Side-chain substitutions in a minibinder against pdtaR

The target is the bacterial putative transcriptional regulatory protein pdtaR.

Target sequence: MKRILLVEDDKHLQFLIREELVDEGYEVVIAGDGIEAMSLLQAEDARNPDLIILDIRMPRMDGFETMGHILKSRVDSPIIIHSAFSGYKNHPLTMAADAYVVKSHDFTRLKATVSELLGAKDSVYPALVAQAV

Starting binder sequence: MSEEKREELRSDFKRFFRRLAKQGITPYDFVEHWSDPELREVFKRVYGPDPEDFKNDPELREILEEIARELEEEEEEQ

Predicted complex (target, then binder):
């Protein structure tokens, strides 16, 4: 089962996004801020998540700092930036993430991005292998 | 700086720049685009060195150049 770390402070969004991802068959771990996220990633028995979804809240600098700490760490998980604001797409620090998804009431793009990045990590064409079944 | 600290910094920076390379951004491109004071402060808080030090400190410049060369070689192997 693929594990996703969701870093999001809005309890309503935490619930909605977790529900969407659990319905897709993922395990979801929630961190309410960057400090909690780093604590989870540094825990003694921590299994690294297979993917990280990180909210960079405008205008909060702690989201960018959290991004920097994750990038510095030995965590090599794919990172999706999930932001309410599209203006950070060309920011050099956000371009170090694997994807940038603008927040929407429709989670289709977020879910597709998650599937794409987790599929690329698992390598080529599981669908071709599955079709032989 | 000590050899141990040098290797730690080099490893940290290589991980960062490898991610930028996925977006087509070289270490040299990143160093030249520090007009954003918020990004500059974030980098300093996380990594310690001022981004400008990659230009002005010979040891940090050597580290940058090593990383850039290694990432180019990895791209050629792809």
């Amino acid at each position: 089962m693929k594990r996703i770390l969701l870093v999001e402070d809005d309890k309503h969004l935490q619930f909605l996004i977790r529900e969407e991802l659990v319905d897709e068959g993922y395990e979801v771990v929630i961190a309410g801020d960057g400090i909690e996220a780093m604590s989870l990633l540094q825990a003694e028995d921590a299994r690294n998540p297979d993917l990280i979804i990180l909210d960079i809240r405008m205008p909060r600098m702690d989201g960018f700092e959290t991004m920097g700490h994750i990038l510095k760490s030995r965590v090599d998980s794919p990172i999706i930036i999930h932001s309410a604001f599209s203006g950070y797409k060309n920011h050099p620090l956000t371009m170090a993430a694997d994807a940038y998804v603008v927040k929407s009431h429709d989670f289709t793009r977020l879910k597709a991005t998650v599937s794409e990045l987790l599929g690329a990590k698992d390598s080529v064409y599981p669908a071709l292998v599955a079709q032989a079944v | 700086m000590s050899e141990e600290k040098r290797e730690e910094l080099r490893s940290d920076f290589k991980r960062f720049f490898r991610r930028l390379a996925k977006q087509g951004i070289t270490p040299y491109d990143f160093v030249e685009h520090w007009s954003d004071p918020e990004l500059r402060e974030v980098f300093k808080r996380v990594y310690g060195p001022d981004p400008e030090d990659f230009k002005n400190d010979p040891e940090l410049r050597e580290i940058l150049e090593e990383i850039a060369r290694e990432l180019e070689e990895e791209e050629e192997e792809q």

The structures and binding changes described here all come from computational prediction, and none has been measured.

The first candidate changes the binder's F to W at position 16 and V to L at position 42, and yields a looser predicted binder. In the starting design, F16 on helix 1 rests against the target's L71 and L93, while V42 on helix 3 meets the target's M61, F64 and L93. The variant cannot be placed reliably, so its contacts are unknown. Both substitutions add bulk and may crowd this hydrophobic surface, though neither can be blamed alone. The starting sequence remains the working design.

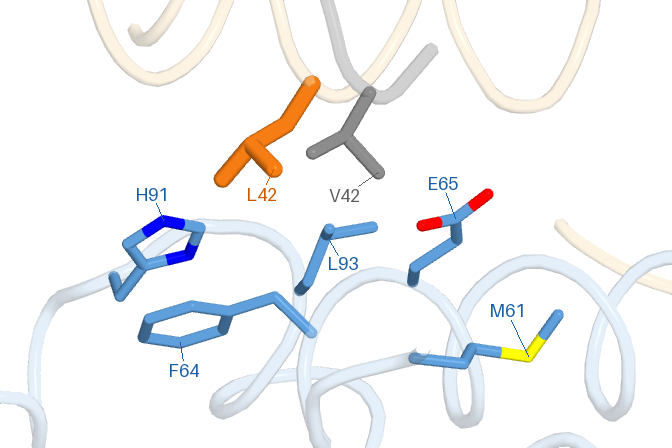
V to L at position 42 near the target's M61, F64 and L93, with the old side chain in gray, the new one in orange and target residues in blue. In every panel, a dashed line is a polar contact in that particular model; the discussion ignores those that don't recur across predictions.

Next comes R to K at position 19, a predicted neutral change. On helix 1, R19 touches the target's L71, I79 and A96, hydrogen bonds to the backbone of S77 and forms a salt bridge with D98. Lysine loses I79 and S77 but keeps the rest, while the binder's K22 loses its own bridge to D98. A positive charge on a long aliphatic stem seems to supply most of what this position needs. The working design keeps R19.

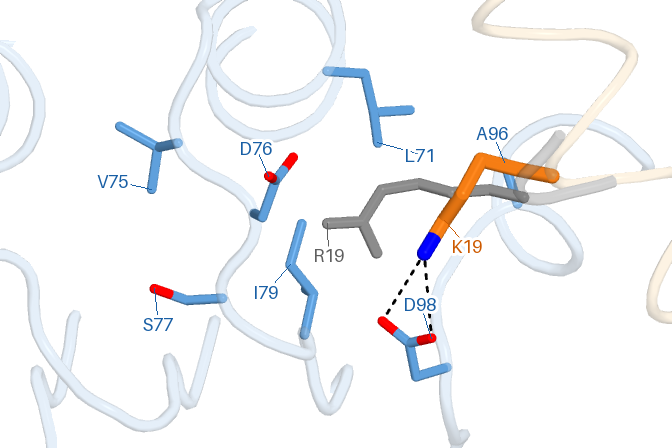
R to K at position 19, with the target's L71, S77, I79, A96 and D98.

With Q to R at position 23 and H to M at position 33, predicted affinity improves over the working design. R23 on helix 1 does what glutamine did, lying against the target's M95 and hydrogen bonding to the backbone of A97. In the binder's loop, H33 had no stable contact, whereas M33 reaches the target's P92. The binder's F16 also picks up P92, and its W34 gains P92 and L93. Better hydrophobic coverage of this patch is a plausible cause, although the two effects cannot be separated. Both substitutions are carried forward.

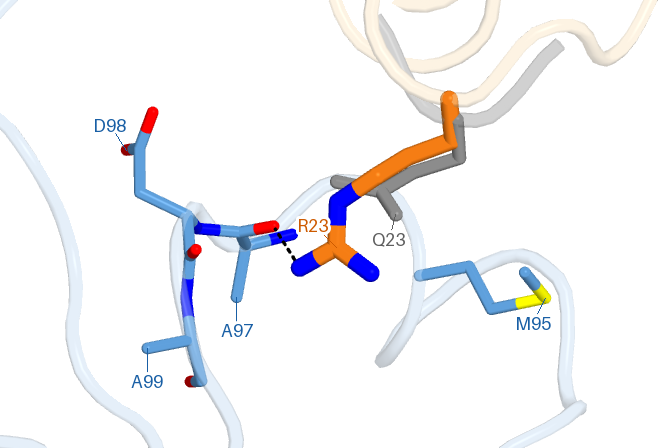
Q to R at position 23, beside the target's M95, A97 and D98.

Consider D to W at position 12 with F to Y at position 16, which worsens modelled binding. Both lie on helix 1. W12 keeps aspartate's contact with the target's K72 and adds L71. Y16 still touches the target's P92 and A96 and hydrogen bonds to the P92 backbone, but gives up phenylalanine's contacts with L71 and L93. The cost could come from putting a hydroxyl in a greasy site, or from removing an acid beside a target lysine. Neither substitution is kept.

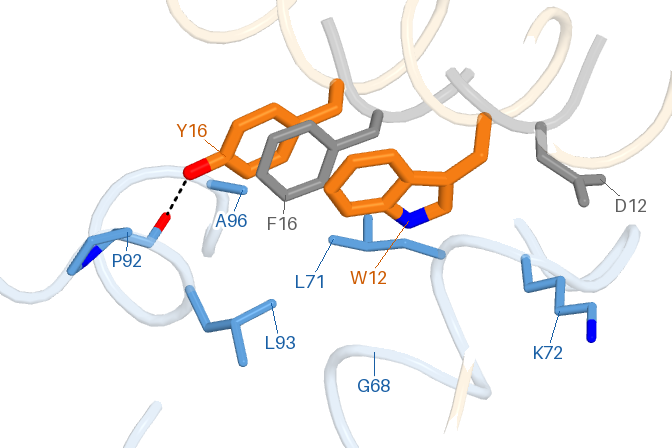
F to Y at position 16 and D to W at position 12, with the target's L71, K72, P92, L93 and A96.

The candidate with L to V at position 20 and R to A at position 45 shows poorer predicted binding. L20 on helix 1 spans the target's P92, M95 and A96, and the shorter valine reaches only A96. On helix 3, R45 forms a salt bridge with the target's E65, which alanine merely grazes. Either loss could account for the result, and the working design retains L20 and R45.

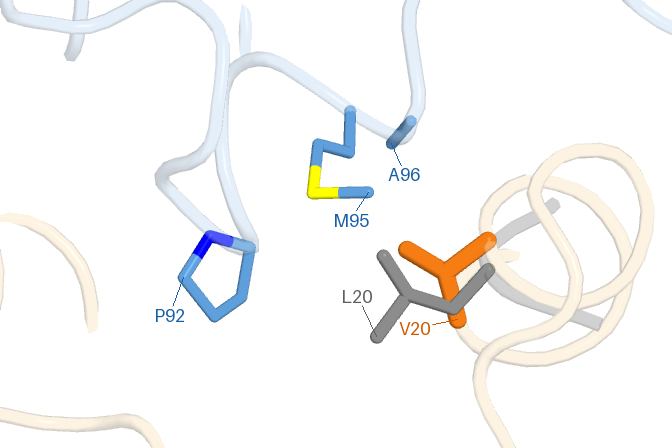
L to V at position 20, facing the target's P92, M95 and A96.

With Y to Q at position 47, the complex is predicted to be much looser than with the working design. Y47 on helix 3 lies against the target's K72, and an aromatic ring is a good partner for the methylene chain of a lysine. The glutamine variant has no dependable modelled placement, so it is only an inference that the site needs a broad, flat side chain. Tyrosine stays.

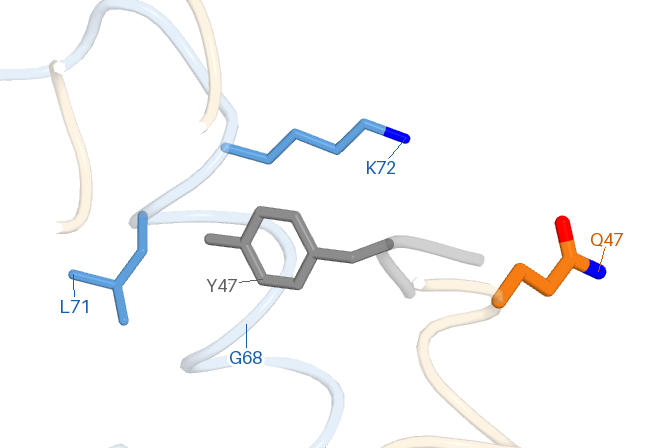
Y to Q at position 47, overlaid on the earlier design's pose near the target's G68, L71 and K72.

Changing V to E at position 46 yields a far weaker binder in the prediction. V46 on helix 3 sits against the target's E65, G68 and H69. Glutamate gains a hydrogen bond to H69 and a salt bridge with K72, but loses G68 and brings its negative charge close to E65. Repulsion and the cost of stripping water from a carboxylate probably outweigh the new polar bonds. The candidate is dropped.

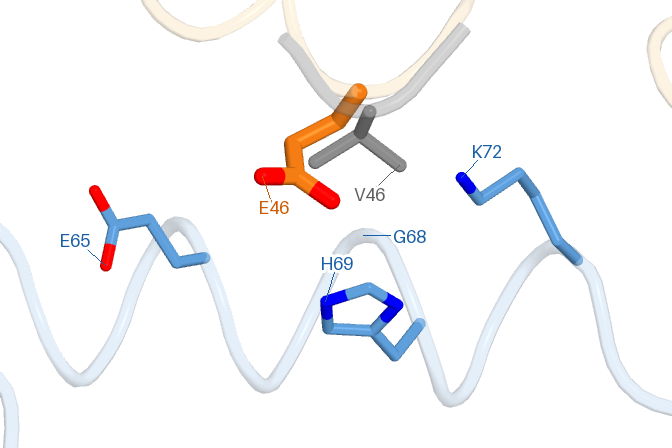
V to E at position 46, among the target's E65, G68, H69 and K72.

W to H at position 34 together with L to T at position 39 is computed to be about neutral. The loop residue W34 touches the target's H91, P92 and L93, while histidine makes no lasting contact. L39 on helix 3 meets the target's M61, F64, Y88 and H91, whereas threonine hydrogen bonds to H91 and touches P92. Elsewhere, the binder's M33 gains the target's M95 and its F43 gains L93, which may offset the losses. The working design keeps W34 and L39.

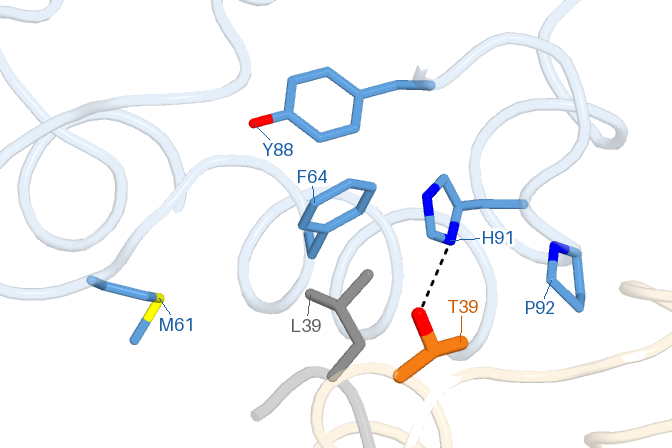
L to T at position 39, with the target's M61, F64, Y88, H91 and P92.

For F to L at position 16 with Y to W at position 47, expected affinity rises above that of the working design. L16 touches only the target's L71, giving up P92, L93 and A96. W47 preserves tyrosine's contact with the target's K72, adds L71 and hydrogen bonds to the backbone of G68. Since both new residues meet L71, the smaller leucine may leave room for the larger indole, but neither substitution is tested alone. Both enter the working design.

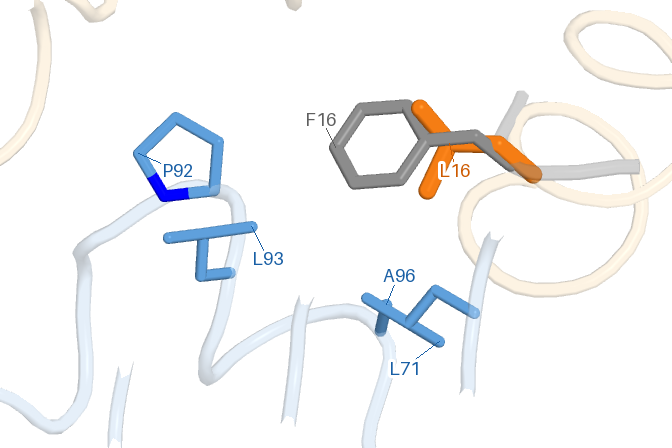
F to L at position 16, near the target's L71, P92, L93 and A96.

Now take P to V at position 49, which improves predicted binding. Neither residue at this loop position makes a consistent contact with the target, so direct contacts do not explain the gain. Elsewhere the binder's L39 picks up the target's M61 and its F43 picks up L93, while its D36 stops resting on H91. Replacing a rigid proline may let the neighbouring helix 3 settle differently. V49 is carried forward.

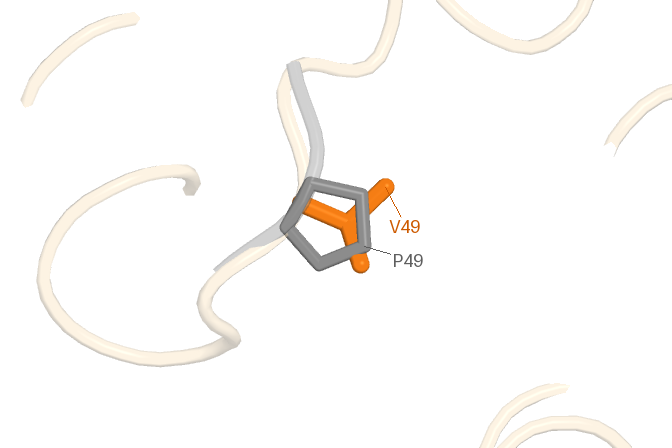
P to V at position 49, with no target residue near enough to be drawn.

The variant with V to K at position 46 shows much poorer modelled binding. Lysine still touches the target's E65 and H69 and adds hydrogen bonds to H69 and, through its backbone, K72. It loses valine's contact with the target's G68, however, and the binder's W47 loses its hydrogen bond to that same glycine. Both charges have now fared badly here, which suggests that the trouble goes beyond repulsion from E65 and that the site prefers a compact nonpolar group. V46 stays.

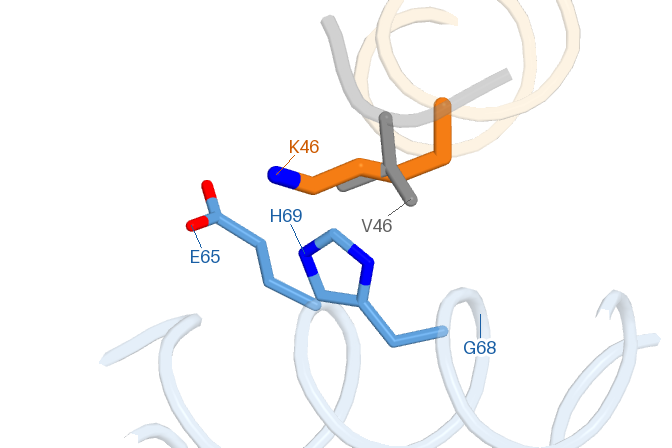
V to K at position 46, against the target's E65, G68 and H69.

When the binder carries D to I at position 12, the complex is expected to be far looser. Isoleucine keeps aspartate's contact with the target's K72 and adds L71, but the binder's R19 loses both L71 and its hydrogen bond to the V75 backbone. An acid may suit the surroundings of the target's K72 and R74, or a hydrophobe reaching L71 may disturb its neighbours. Either reading also fits the earlier candidate with tryptophan here. D12 is retained.

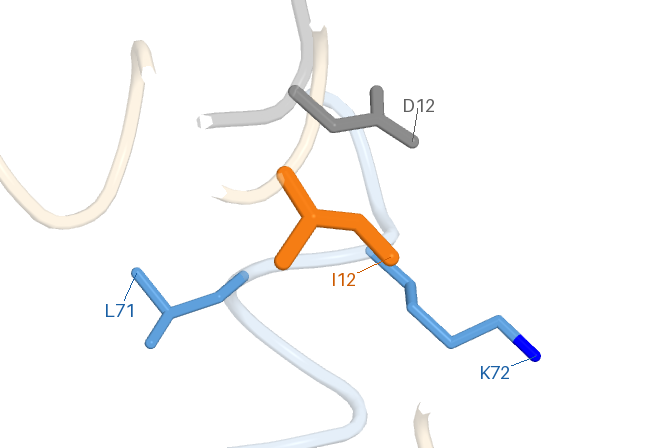
D to I at position 12, beside the target's L71 and K72.

R to Y at position 19 and L to I at position 39, applied together, yield a much weaker predicted binder. Tyrosine lies against the target's L71 and A96 but lacks arginine's salt bridge with D98 and its hydrogen bonds to the V75 and S77 backbones. I39 keeps the target's F64 and H91 and trades M61 and Y88 for P92 and L93. Because candidates with lysine at 19 or threonine at 39 were tolerated, the lost charge is the likelier cause, though this pair cannot prove it. Both are discarded.

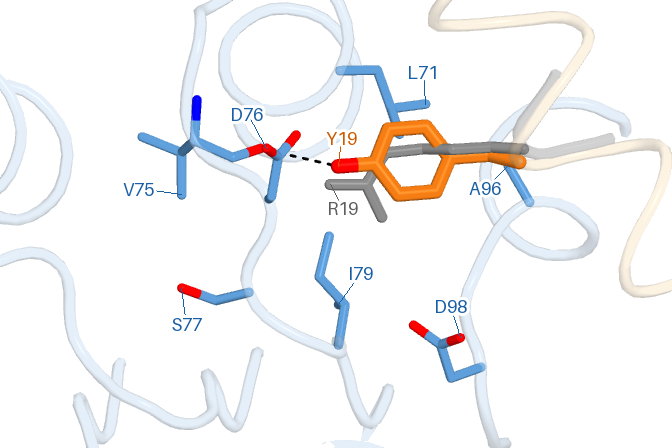
R to Y at position 19, with the target's L71, V75, S77, A96 and D98.

R to Q at position 15 with V to I at position 46 is, by prediction, a far worse binder. On helix 1, Q15 still touches the target's R74 and removes a close approach of like charges, but loses arginine's hydrogen bond to the K72 backbone. I46 covers the same target residues as valine, yet the binder's W47 again loses its bond to the target's G68. One extra carbon may be too much where the helices approach closely, although the change at 15 could matter as well. The working design is unchanged.

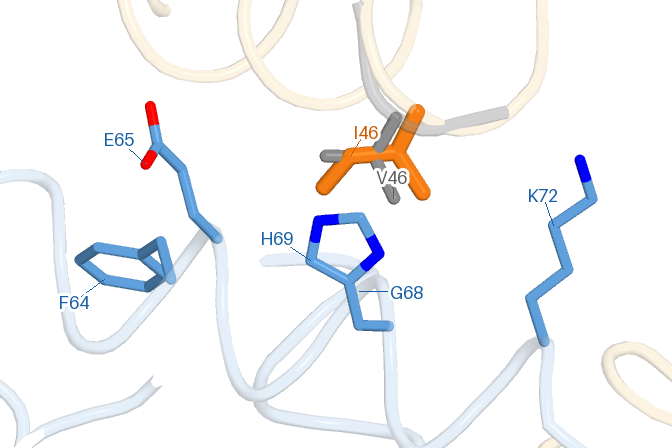
V to I at position 46, near the target's E65, G68, H69 and K72.

With F to K at position 30 and L to R at position 39, computed affinity falls sharply. F30 on helix 2 rests on the target's P92, while lysine finds no regular partner. R39 keeps the target's F64 and H91 but loses M61 and Y88, and the binder's L16 and V42 lose contact with L71 and M61, respectively. Two charged side chains are probably poor replacements on this largely nonpolar surface, and neither is adopted.

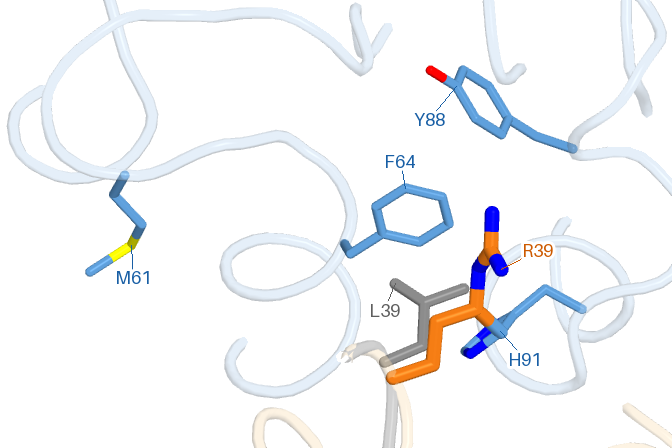
L to R at position 39, facing the target's M61, F64, Y88 and H91.

Consider F to L at position 30, which weakens predicted binding. Leucine touches the target's P92 just as phenylalanine does, so that contact alone does not explain the result. Aromatic rings often stack well on proline, and this one may also support nearby binder residues, since F43 loses the target's L93 and W47 loses its bond to G68. F30 stays.

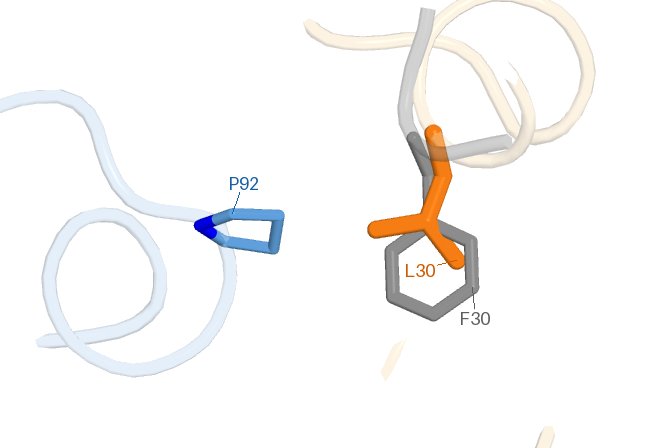
F to L at position 30, next to the target's P92.

The candidate with R to Y at position 15 shows poorer computed binding. Tyrosine keeps the contact with the target's R74, adds L71 and hydrogen bonds to the backbone of V75 instead of K72. Meanwhile the binder's L16 and R19 both lose L71, and R19 loses its own bond to V75. The ring appears to take over contacts that its neighbours were already making, and R15 is kept.

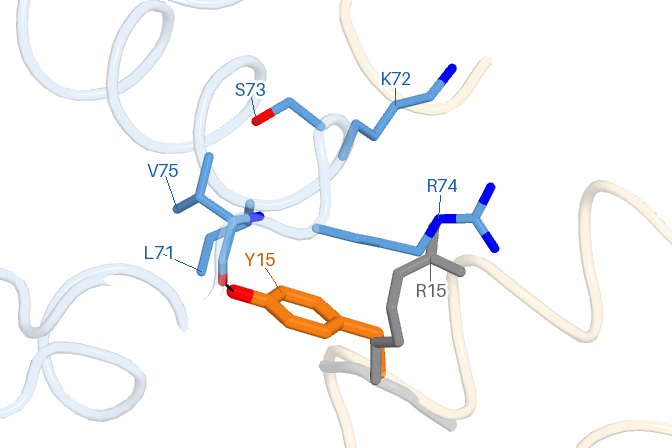
R to Y at position 15, with the target's L71, K72, R74 and V75.

The best design overall carries F to L at position 16, Q to R at 23, H to M at 33, Y to W at 47 and P to V at 49. It is predicted to bind far better than the start, and its interface is modelled with confidence.

Final binder sequence: MSEEKREELRSDFKRLFRRLAKRGITPYDFVEMWSDPELREVFKRVWGVDPEDFKNDPELREILEEIARELEEEEEEQ

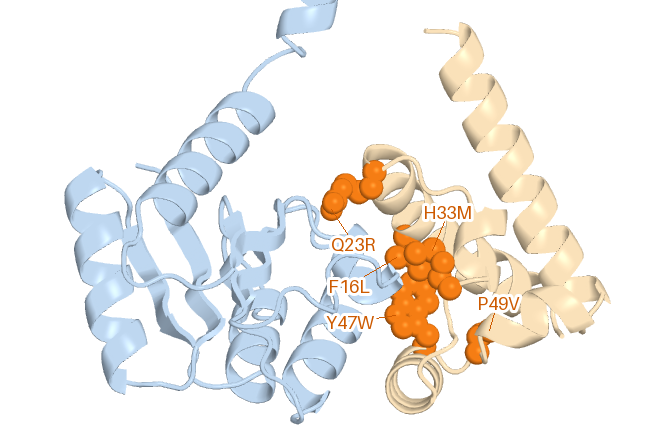
The whole final complex, with the target in pale blue, the binder in pale orange and the side chains that differ from the start as orange spheres.

The predictions favor a binder that covers the target's P92, L93, M95 and A96 with hydrophobic side chains, here L20, F30, M33, W34 and F43, with phenylalanine preferred to leucine at 30. The binder's L39 and V42 extend that cover to the target's M61 and F64, though 34 and 39 tolerate a joint change to histidine and threonine. Along the target's G68, L71 and K72, the favored arrangement is a compact valine at 46 and tryptophan at 47 paired with leucine at 16. Outside the contact surface, valine is preferred to proline at 49.

Around this core, the predictions favor a positive residue at 19 for the target's D98, arginine at 45 for its E65, arginines at 15 and 23 bonding to its backbone, and aspartate at 12 near its K72. They argue against charge at 46, hydrophobes at 12, glutamine in place of the ring at 47 and tyrosine at 15. On the less certain evidence of paired substitutions, they also disfavor extra bulk at 16, 42 or 46, shorter side chains at 20 and 45, and positive charges at 30 and 39.